# Fitting a nanobody to a DUF4469 domain

The binding site on this DUF4469 domain-containing protein, from the Patescibacteria group, poses a mixed chemical problem. Its β-strands display greasy side chains that favor burial, charged ones that need water or a partner, and backbone groups available for hydrogen bonding. A binder has to accommodate them all at once. Every structure and outcome here is a computed prediction, with no experimental measurement behind it.

Target sequence: MSDLKLEFLTLCDFAMTSSEGKLSVIGMFDRMFITQTPAKFLRFFIVAIISGKPDSEVKITYSVQSPVKKETLNPKEVNVKIGSGGRANLIVDVANFPLPETGEYKLFILANGKSLGSNSFFVSKTSTPSNKKTVN

Starting nanobody: QVQLVESGGGLVQAGGSLRLSCTASGRTDSIARMAWFRQAPGKEREFLATVAKSDGYTYYMDSVKGRFTISRDKGKNTVYLQMDSLKPEDTAVYYCTAVDKSATMKAYWGQGTQVTVSS

Modelled complex:
């Protein structure tokens, strides 16, 4: 069994992969601002880089837990092929994401049922009437 | 495969407007969104704007927000870039991009169209 590893995990405004395999990540962030709860975040992307056995296929599950440990993005599964160089890009387009409360949200990545890692993003309240994203 | 053809480039004076268009052909059912990039001489390719095929959601870089508008024909595989209040700094080759539905969001590129903004 090859060692699967989460090499990179972030949220961003947009991402894509070139025909040569170059990853572009535009507008990385880890903090959202909302004026009231509950709220919805209209659009963002999740980017992960996973390493493992070249040319293998892996089932990746991704999910998000709220500050109160309730799932706010139901677990979703995607099959990802590890490239000949031992890495794969995963880009997920997320729309209308629910934000029931402020606090720390955790994004989890699992491969074949086993945790590869997680990353946090933070939702804060603001008096400004627009949703904003920043990097801390 | 997906083929992209840009048109509408040319010479325009500063403060003027230009509309680029891009038509996708081939396996267009695999396309999730379309985008515009540009590359000025000696600089790296720069992302400008994107529009989603499914719901029309748009995203713009700050450098062009408010001056450029990306749009698409409903039911067609054509995307437009309306460029207003053009500046000499906007001089570049403009590339149309189609991004597929795959987990890697793979991009396909056109050959580009030249836009030259004179002062």
């Amino acid at each position: 069994m090859s060692d699967l590893k989460l090499e990179f995990l972030t949220l961003c405004d947009f991402a894509m992969t070139s025909s040569e395999g170059k990853l572009s990540v535009i507008g990385m962030f880890d903090r959202m601002f909302i004026t009231q709860t509950p709220a919805k975040f209209l659009r963002f992307f999740i980017v992960a880089i996973i390493s493992g056995k070249p040319d293998s296929e892996v089932k990746i599950t991704y999910s998000v837990q709220s500050p109160v440990k309730k799932e706010t993005l139901n677990p979703k599964e995607v099959n990802v092929k590890i490239g000949s160089g031992g890495r794969a890009n995963l880009i997920v387009d997320v729309a209308n994401f629910p934000l029931p409360e402020t606090g720390e949200y955790k994004l989890f990545i699992l491969a074949n049922g086993k945790s590869l890692g997680s990353n946090s993003f933070f939702v804060s309240k603001t008096s400004t009437p627009s949703n904003k994203k920043t990097v801390n | 495969q997906v083929q992209l053809v840009e048109s509408g480039g040319g010479l325009v004076q500063a403060g003027g407007s230009l509309r680029l268009s891009c038509t996708a052909s081939g396996r267009t059912d695999s396309i999730a969104r379309m985008a515009w990039f540009r590359q000025a001489p000696g600089k790296e390719r720069e992302f400008l704007a994107t529009v989603a095929k499914s719901d029309g959601y748009t995203y713009y870089m700050d450098s062009v927000k408010g001056r450029f508008t990306i749009s698409r024909d409903k039911g067609k595989n054509t995307v437009y870039l309306q460029m207003d209040s053009l500046k000499p700094e906007d001089t570049a080759v403009y590339y149309c991009t189609a991004v597929d539905k795959s987990a890697t969001m793979k991009a396909y590129w056109g050959q580009g169209t030249q836009v030259t903004v004179s002062s």

Residues are numbered sequentially along each chain, without an antibody numbering scheme. Each trial makes a substitution in the template, the best design so far, and is compared with it.

## Trial 1: K106R

Arginine replaces K106, a residue in the binder's CDR3 loop that rests against target S19. Predicted binding is essentially unchanged, so the template keeps lysine. The arginine only grazes target T17, and its larger charged group apparently finds nothing useful to do.

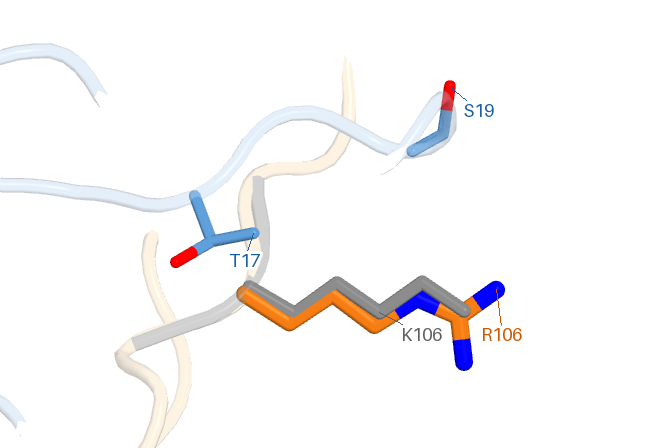
K106R beside target T17 and S19, with the old side chain in gray, the new one in orange and target residues in blue. Here and below, any dashes link polar atoms that lie close in one sampled model; some don't hold up in repeat predictions, and the text doesn't count them.

## Trial 2: Y59V

In CDR2, Y59 lies against target D13 and hydrogen-bonds to it. Substituting valine leaves the predicted stability of the complex about the same, and tyrosine stays. Valine hardly reaches D13, which suggests that this hydrogen bond contributes little overall.

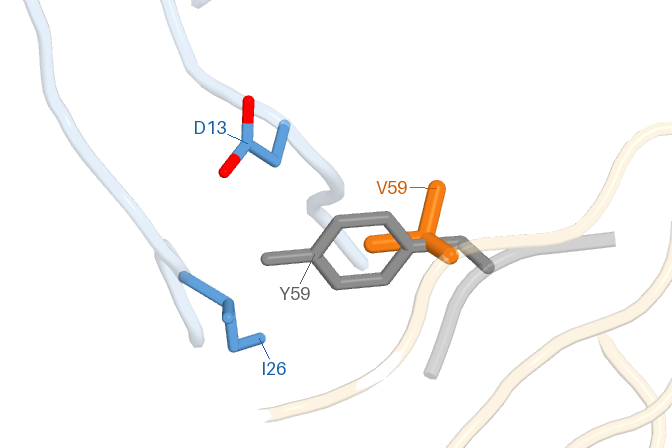
Y59V with target D13 and I26.

## Trial 3: A52Y

A52, also in CDR2, just brushes target R43, and this trial gives it a tyrosine ring. The substitution is predicted to weaken binding severely and is dropped. The nanobody can no longer be placed reliably on the target, so there are no new contacts to read. The ring may simply not fit.

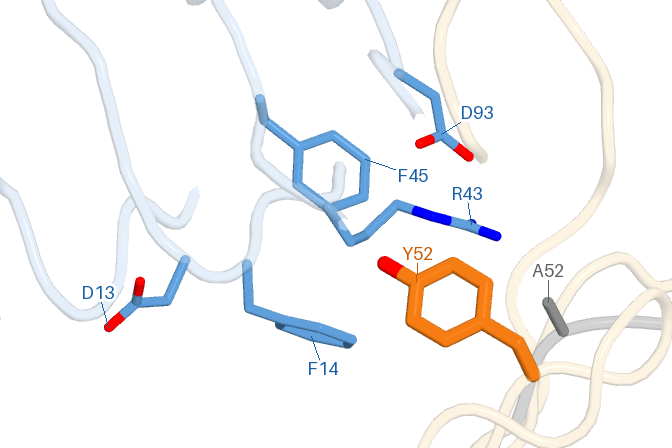
A52Y among target D13, F14, R43, F45 and D93.

## Trial 4: K106Q

Glutamine removes the charge of K106, the binder's contact with target S19. Predicted binding holds level, and the template is unchanged. The new side chain settles against target T17, so a positive charge seems unnecessary here.

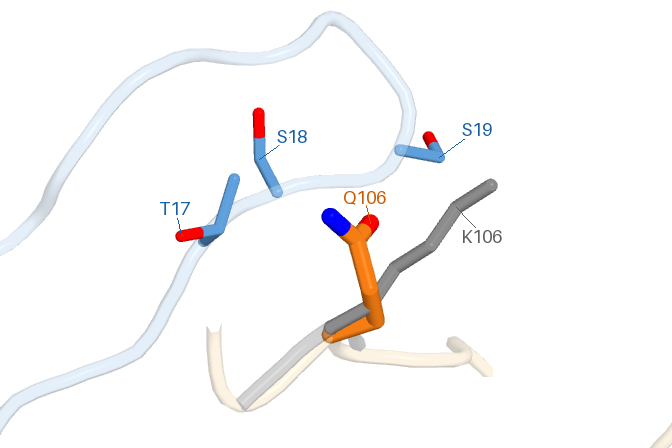
K106Q alongside target T17, S18 and S19.

## Trial 5: D55Y

D55 in CDR2 forms a salt bridge with target R43. Tyrosine in its place is predicted to destabilize the complex greatly, and aspartate is retained. No dependable bound arrangement emerges. The likely cost is a lost charge pair, compounded by the need to house a bulky ring.

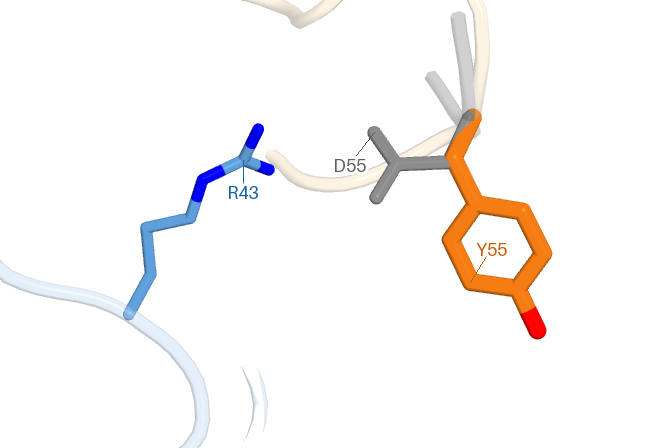
D55Y and target R43.

## Trial 6: K106G

Glycine removes the K106 side chain that leans on target S19. This is predicted to weaken binding, so lysine remains. Glycine makes only faint contact with target T17, and binder T104 loses its backbone-to-backbone hydrogen bond with that residue. Since arginine and glutamine are tolerated, glycine's flexibility probably loosens this stretch of CDR3.

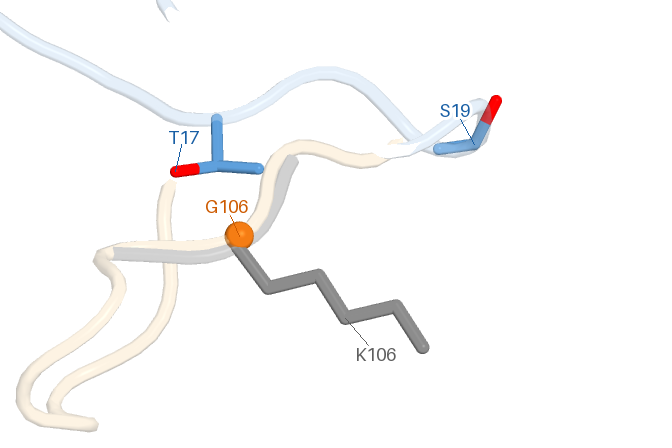
K106G near target T17 and S19.

## Trial 7: D55N

Asparagine keeps roughly the shape of D55 but lacks the charge that pairs with target R43. Predicted binding weakens, and the substitution is set aside. N55 still hydrogen-bonds to R43, implying that a neutral partner cannot fully replace the salt bridge.

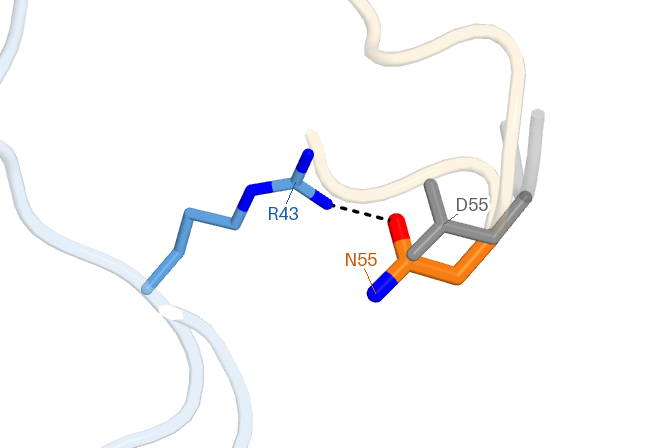
D55N with target R43.

## Trial 8: A103M

A103 in CDR3 shares a backbone hydrogen bond with target I91. With methionine here, the complex is predicted to be about as stable as before, and alanine stays. M103 preserves the bond and adds packing against target V78 and L90. The contacts do not explain why this brings no gain.

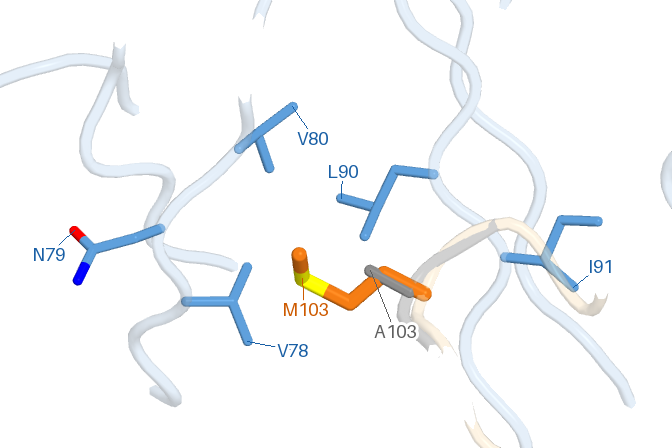
A103M with target V78, N79, V80, L90 and I91.

## Trial 9: A52P

Proline takes the place of A52, which lightly touches target R43. A large loss of stability is predicted for the complex, so the template keeps alanine. The binding geometry becomes uncertain. Proline restricts the backbone and lacks an amide hydrogen, and together with the tyrosine result, this suggests a position sensitive to both bulk and backbone shape.

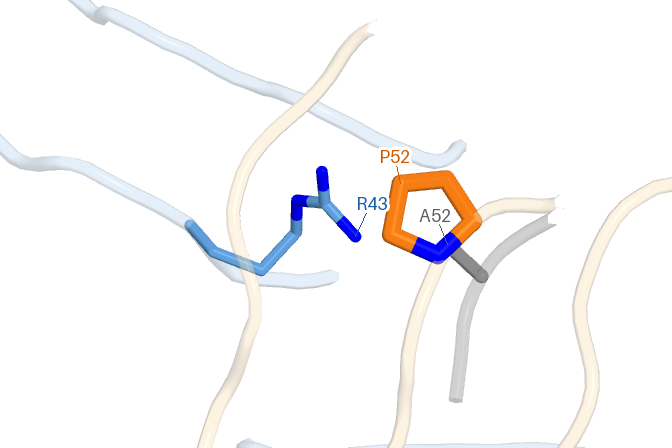
A52P beside target R43.

## Trial 10: D55K

This substitution reverses the charge of D55, the salt-bridge partner of target R43. It is predicted to weaken binding and is not adopted. Lysine finds no lasting contact with the target. All three replacements remove the negative charge and fare worse, which points to that charge as the valuable feature.

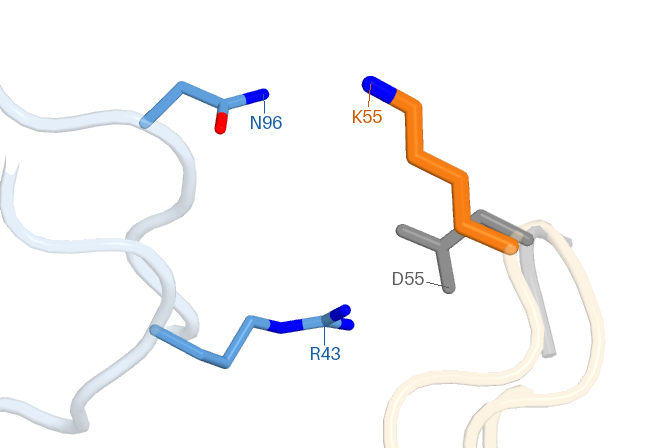
D55K with target R43 and N96.

## Trial 11: V99I

V99 in CDR3 sits against target M16, and isoleucine enlarges it by one carbon. There is no appreciable change in predicted binding, so valine stays. I99 reaches target F14 as well as M16. There seems to be room for the extra carbon, but little reward.

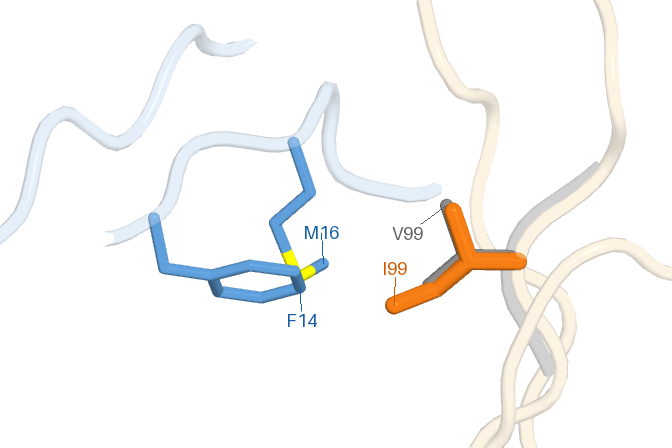
V99I next to target F14 and M16.

## Trial 12: R33S

R33 in CDR1 packs against target F14 and F45 and forms a salt bridge with target D93, but also lies near the positive charge of target R43. Shortening it to serine is predicted to strengthen binding, and this design becomes the template.

S33 only skims F14, while binder Y59 gains contact with target I26. Relief from repulsion between the two arginines plausibly outweighs the lost packing and salt bridge. A charge pair has to be judged together with its neighbors.

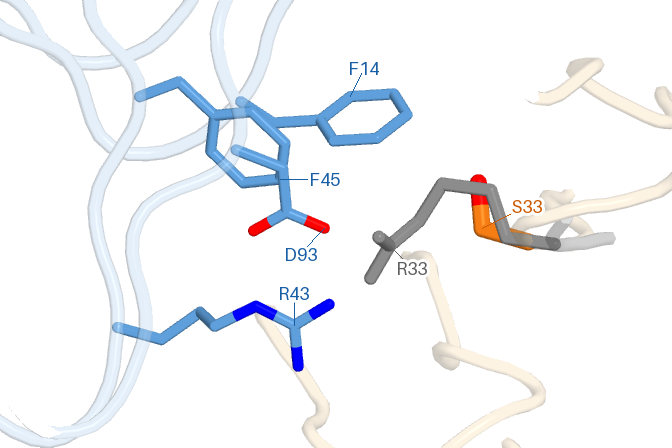
R33S among target F14, R43, F45 and D93.

## Trial 13: A107L

A107 in CDR3 touches target M16 and pairs its backbone with that of target T17. Leucine here is predicted to destabilize the complex sharply and is discarded. L107 keeps the hydrogen bond and contacts target M16, T17 and S18, but binder T97 and W109 both lose their hold on M16. The larger side chain probably pries apart the cluster around that methionine.

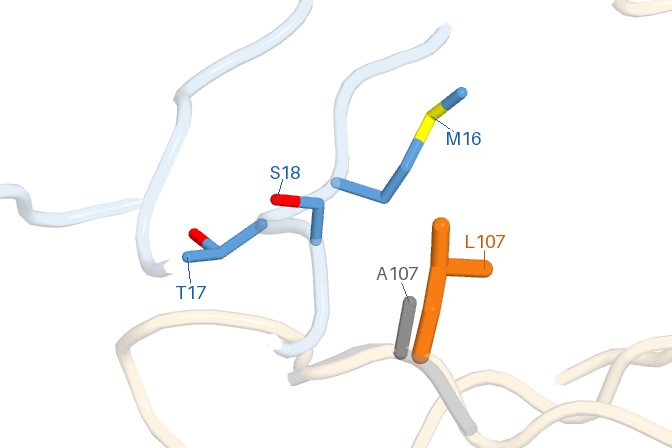
A107L with target M16, T17 and S18.

## Trial 14: T104D

Aspartate replaces T104, a CDR3 residue whose backbone hydrogen-bonds to target T17. The substitution is predicted to stabilize the complex, and it joins R33S in the template.

D104 retains that bond and packs against target T17 and N89. Meanwhile, binder T97 loses contact with target M16, and binder M105 with target F45. A better fit between polar neighbors may be responsible, though this mix of gains and losses leaves the cause unclear.

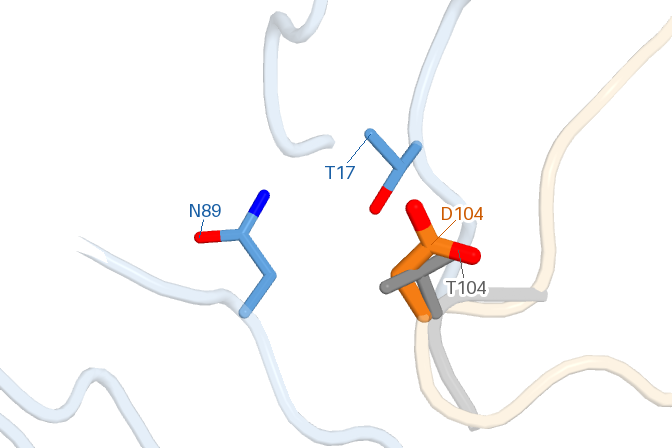
T104D beside target T17 and N89.

## Trial 15: A35Y

A35 in CDR1 rests against target F14, and this trial swaps its methyl group for a tyrosine side chain. Predicted binding falls steeply, so alanine is kept. The resulting complex is too uncertain to interpret. Most likely, alanine leaves space for F14 that a second ring would occupy.

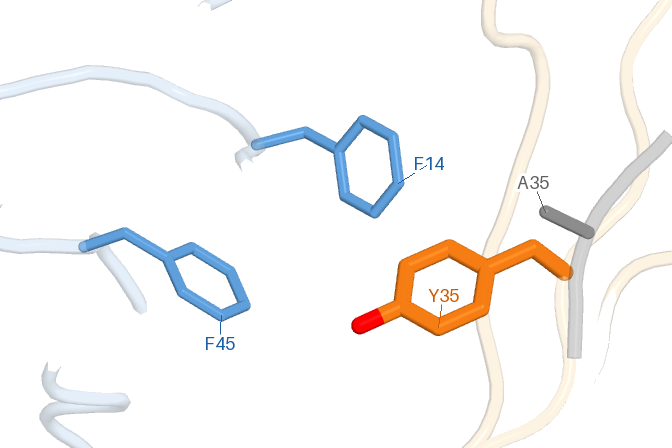
A35Y with target F14 and F45.

## Trial 16: S54D

S54 in CDR2 makes glancing contact with target R43. Aspartate is predicted neither to strengthen nor to weaken binding noticeably, and serine remains. D54 forms a salt bridge with R43, and binder Y57 gains a hydrogen bond to the backbone of target D13. With binder D55 already serving R43, a second acid may barely repay the cost of shedding water.

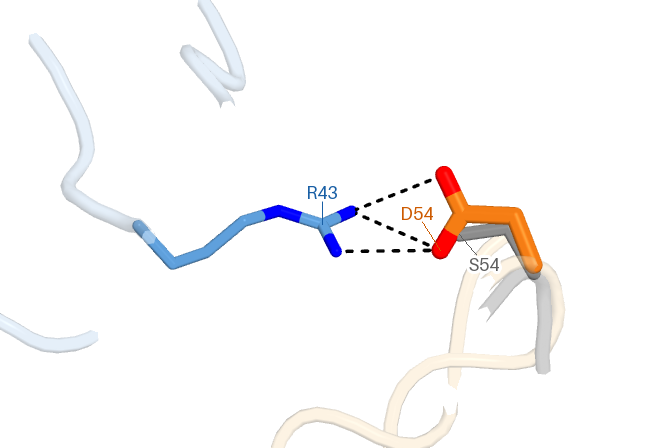
S54D and target R43.

## Trial 17: S33W

The template's S33, which scarcely touches target F14, now becomes tryptophan. This is predicted to strengthen binding, and the substitution is carried forward.

W33 lies against target F14, R43, F45 and D93, and hydrogen-bonds to D93. Binder T97 regains target M16, and binder M105 regains target F45. Tryptophan appears to supply what arginine offered, a broad packing surface and a hydrogen-bond donor, without putting a positive charge beside R43.

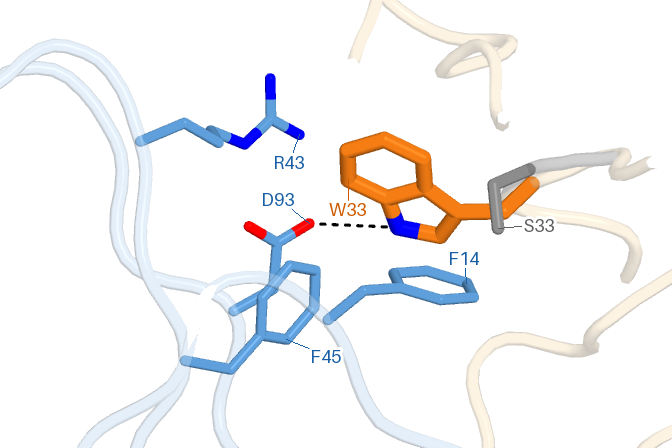
S33W among target F14, R43, F45 and D93.

## The resulting design: R33W+T104D

The best design overall carries R33W+T104D, with position 33 reached by way of serine. It is predicted to bind far more strongly than the starting nanobody, and its interface is modelled with confidence.

Final sequence: QVQLVESGGGLVQAGGSLRLSCTASGRTDSIAWMAWFRQAPGKEREFLATVAKSDGYTYYMDSVKGRFTISRDKGKNTVYLQMDSLKPEDTAVYYCTAVDKSADMKAYWGQGTQVTVSS

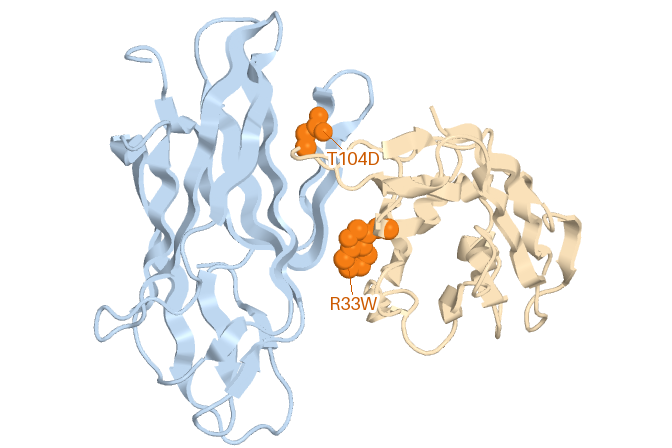
The whole final complex, with the target in pale blue, the binder in pale orange and the R33W+T104D side chains as orange spheres.

## What this target wants from a binder

The predictions favor covering the target's hydrophobic patch while respecting the charges beside it. At binder position 33, tryptophan is the best residue tried, spanning target F14 and F45 while hydrogen-bonding to D93. Binder F47, T50 and M105 also cover F14, and binder F37, T97, V99, A107 and W109 surround target M16, though most of these positions are untested.

Among polar contacts, the predictions favor a negative charge at binder position 55, facing target R43, and aspartate over threonine at 104. CDR3 also holds on through backbone hydrogen bonds, from A103 to target I91 and from M105 and A107 to target T17. Binder position 106 accepts lysine, arginine or glutamine, while 35, 52 and 107 fare best as alanine among the residues tried.

The predictions argue against bulk at those three alanines, proline at 52, glycine at 106 and a positive charge next to target R43. Extra contacts alone, as at binder positions 54, 99 and 103, are not enough to improve predicted binding.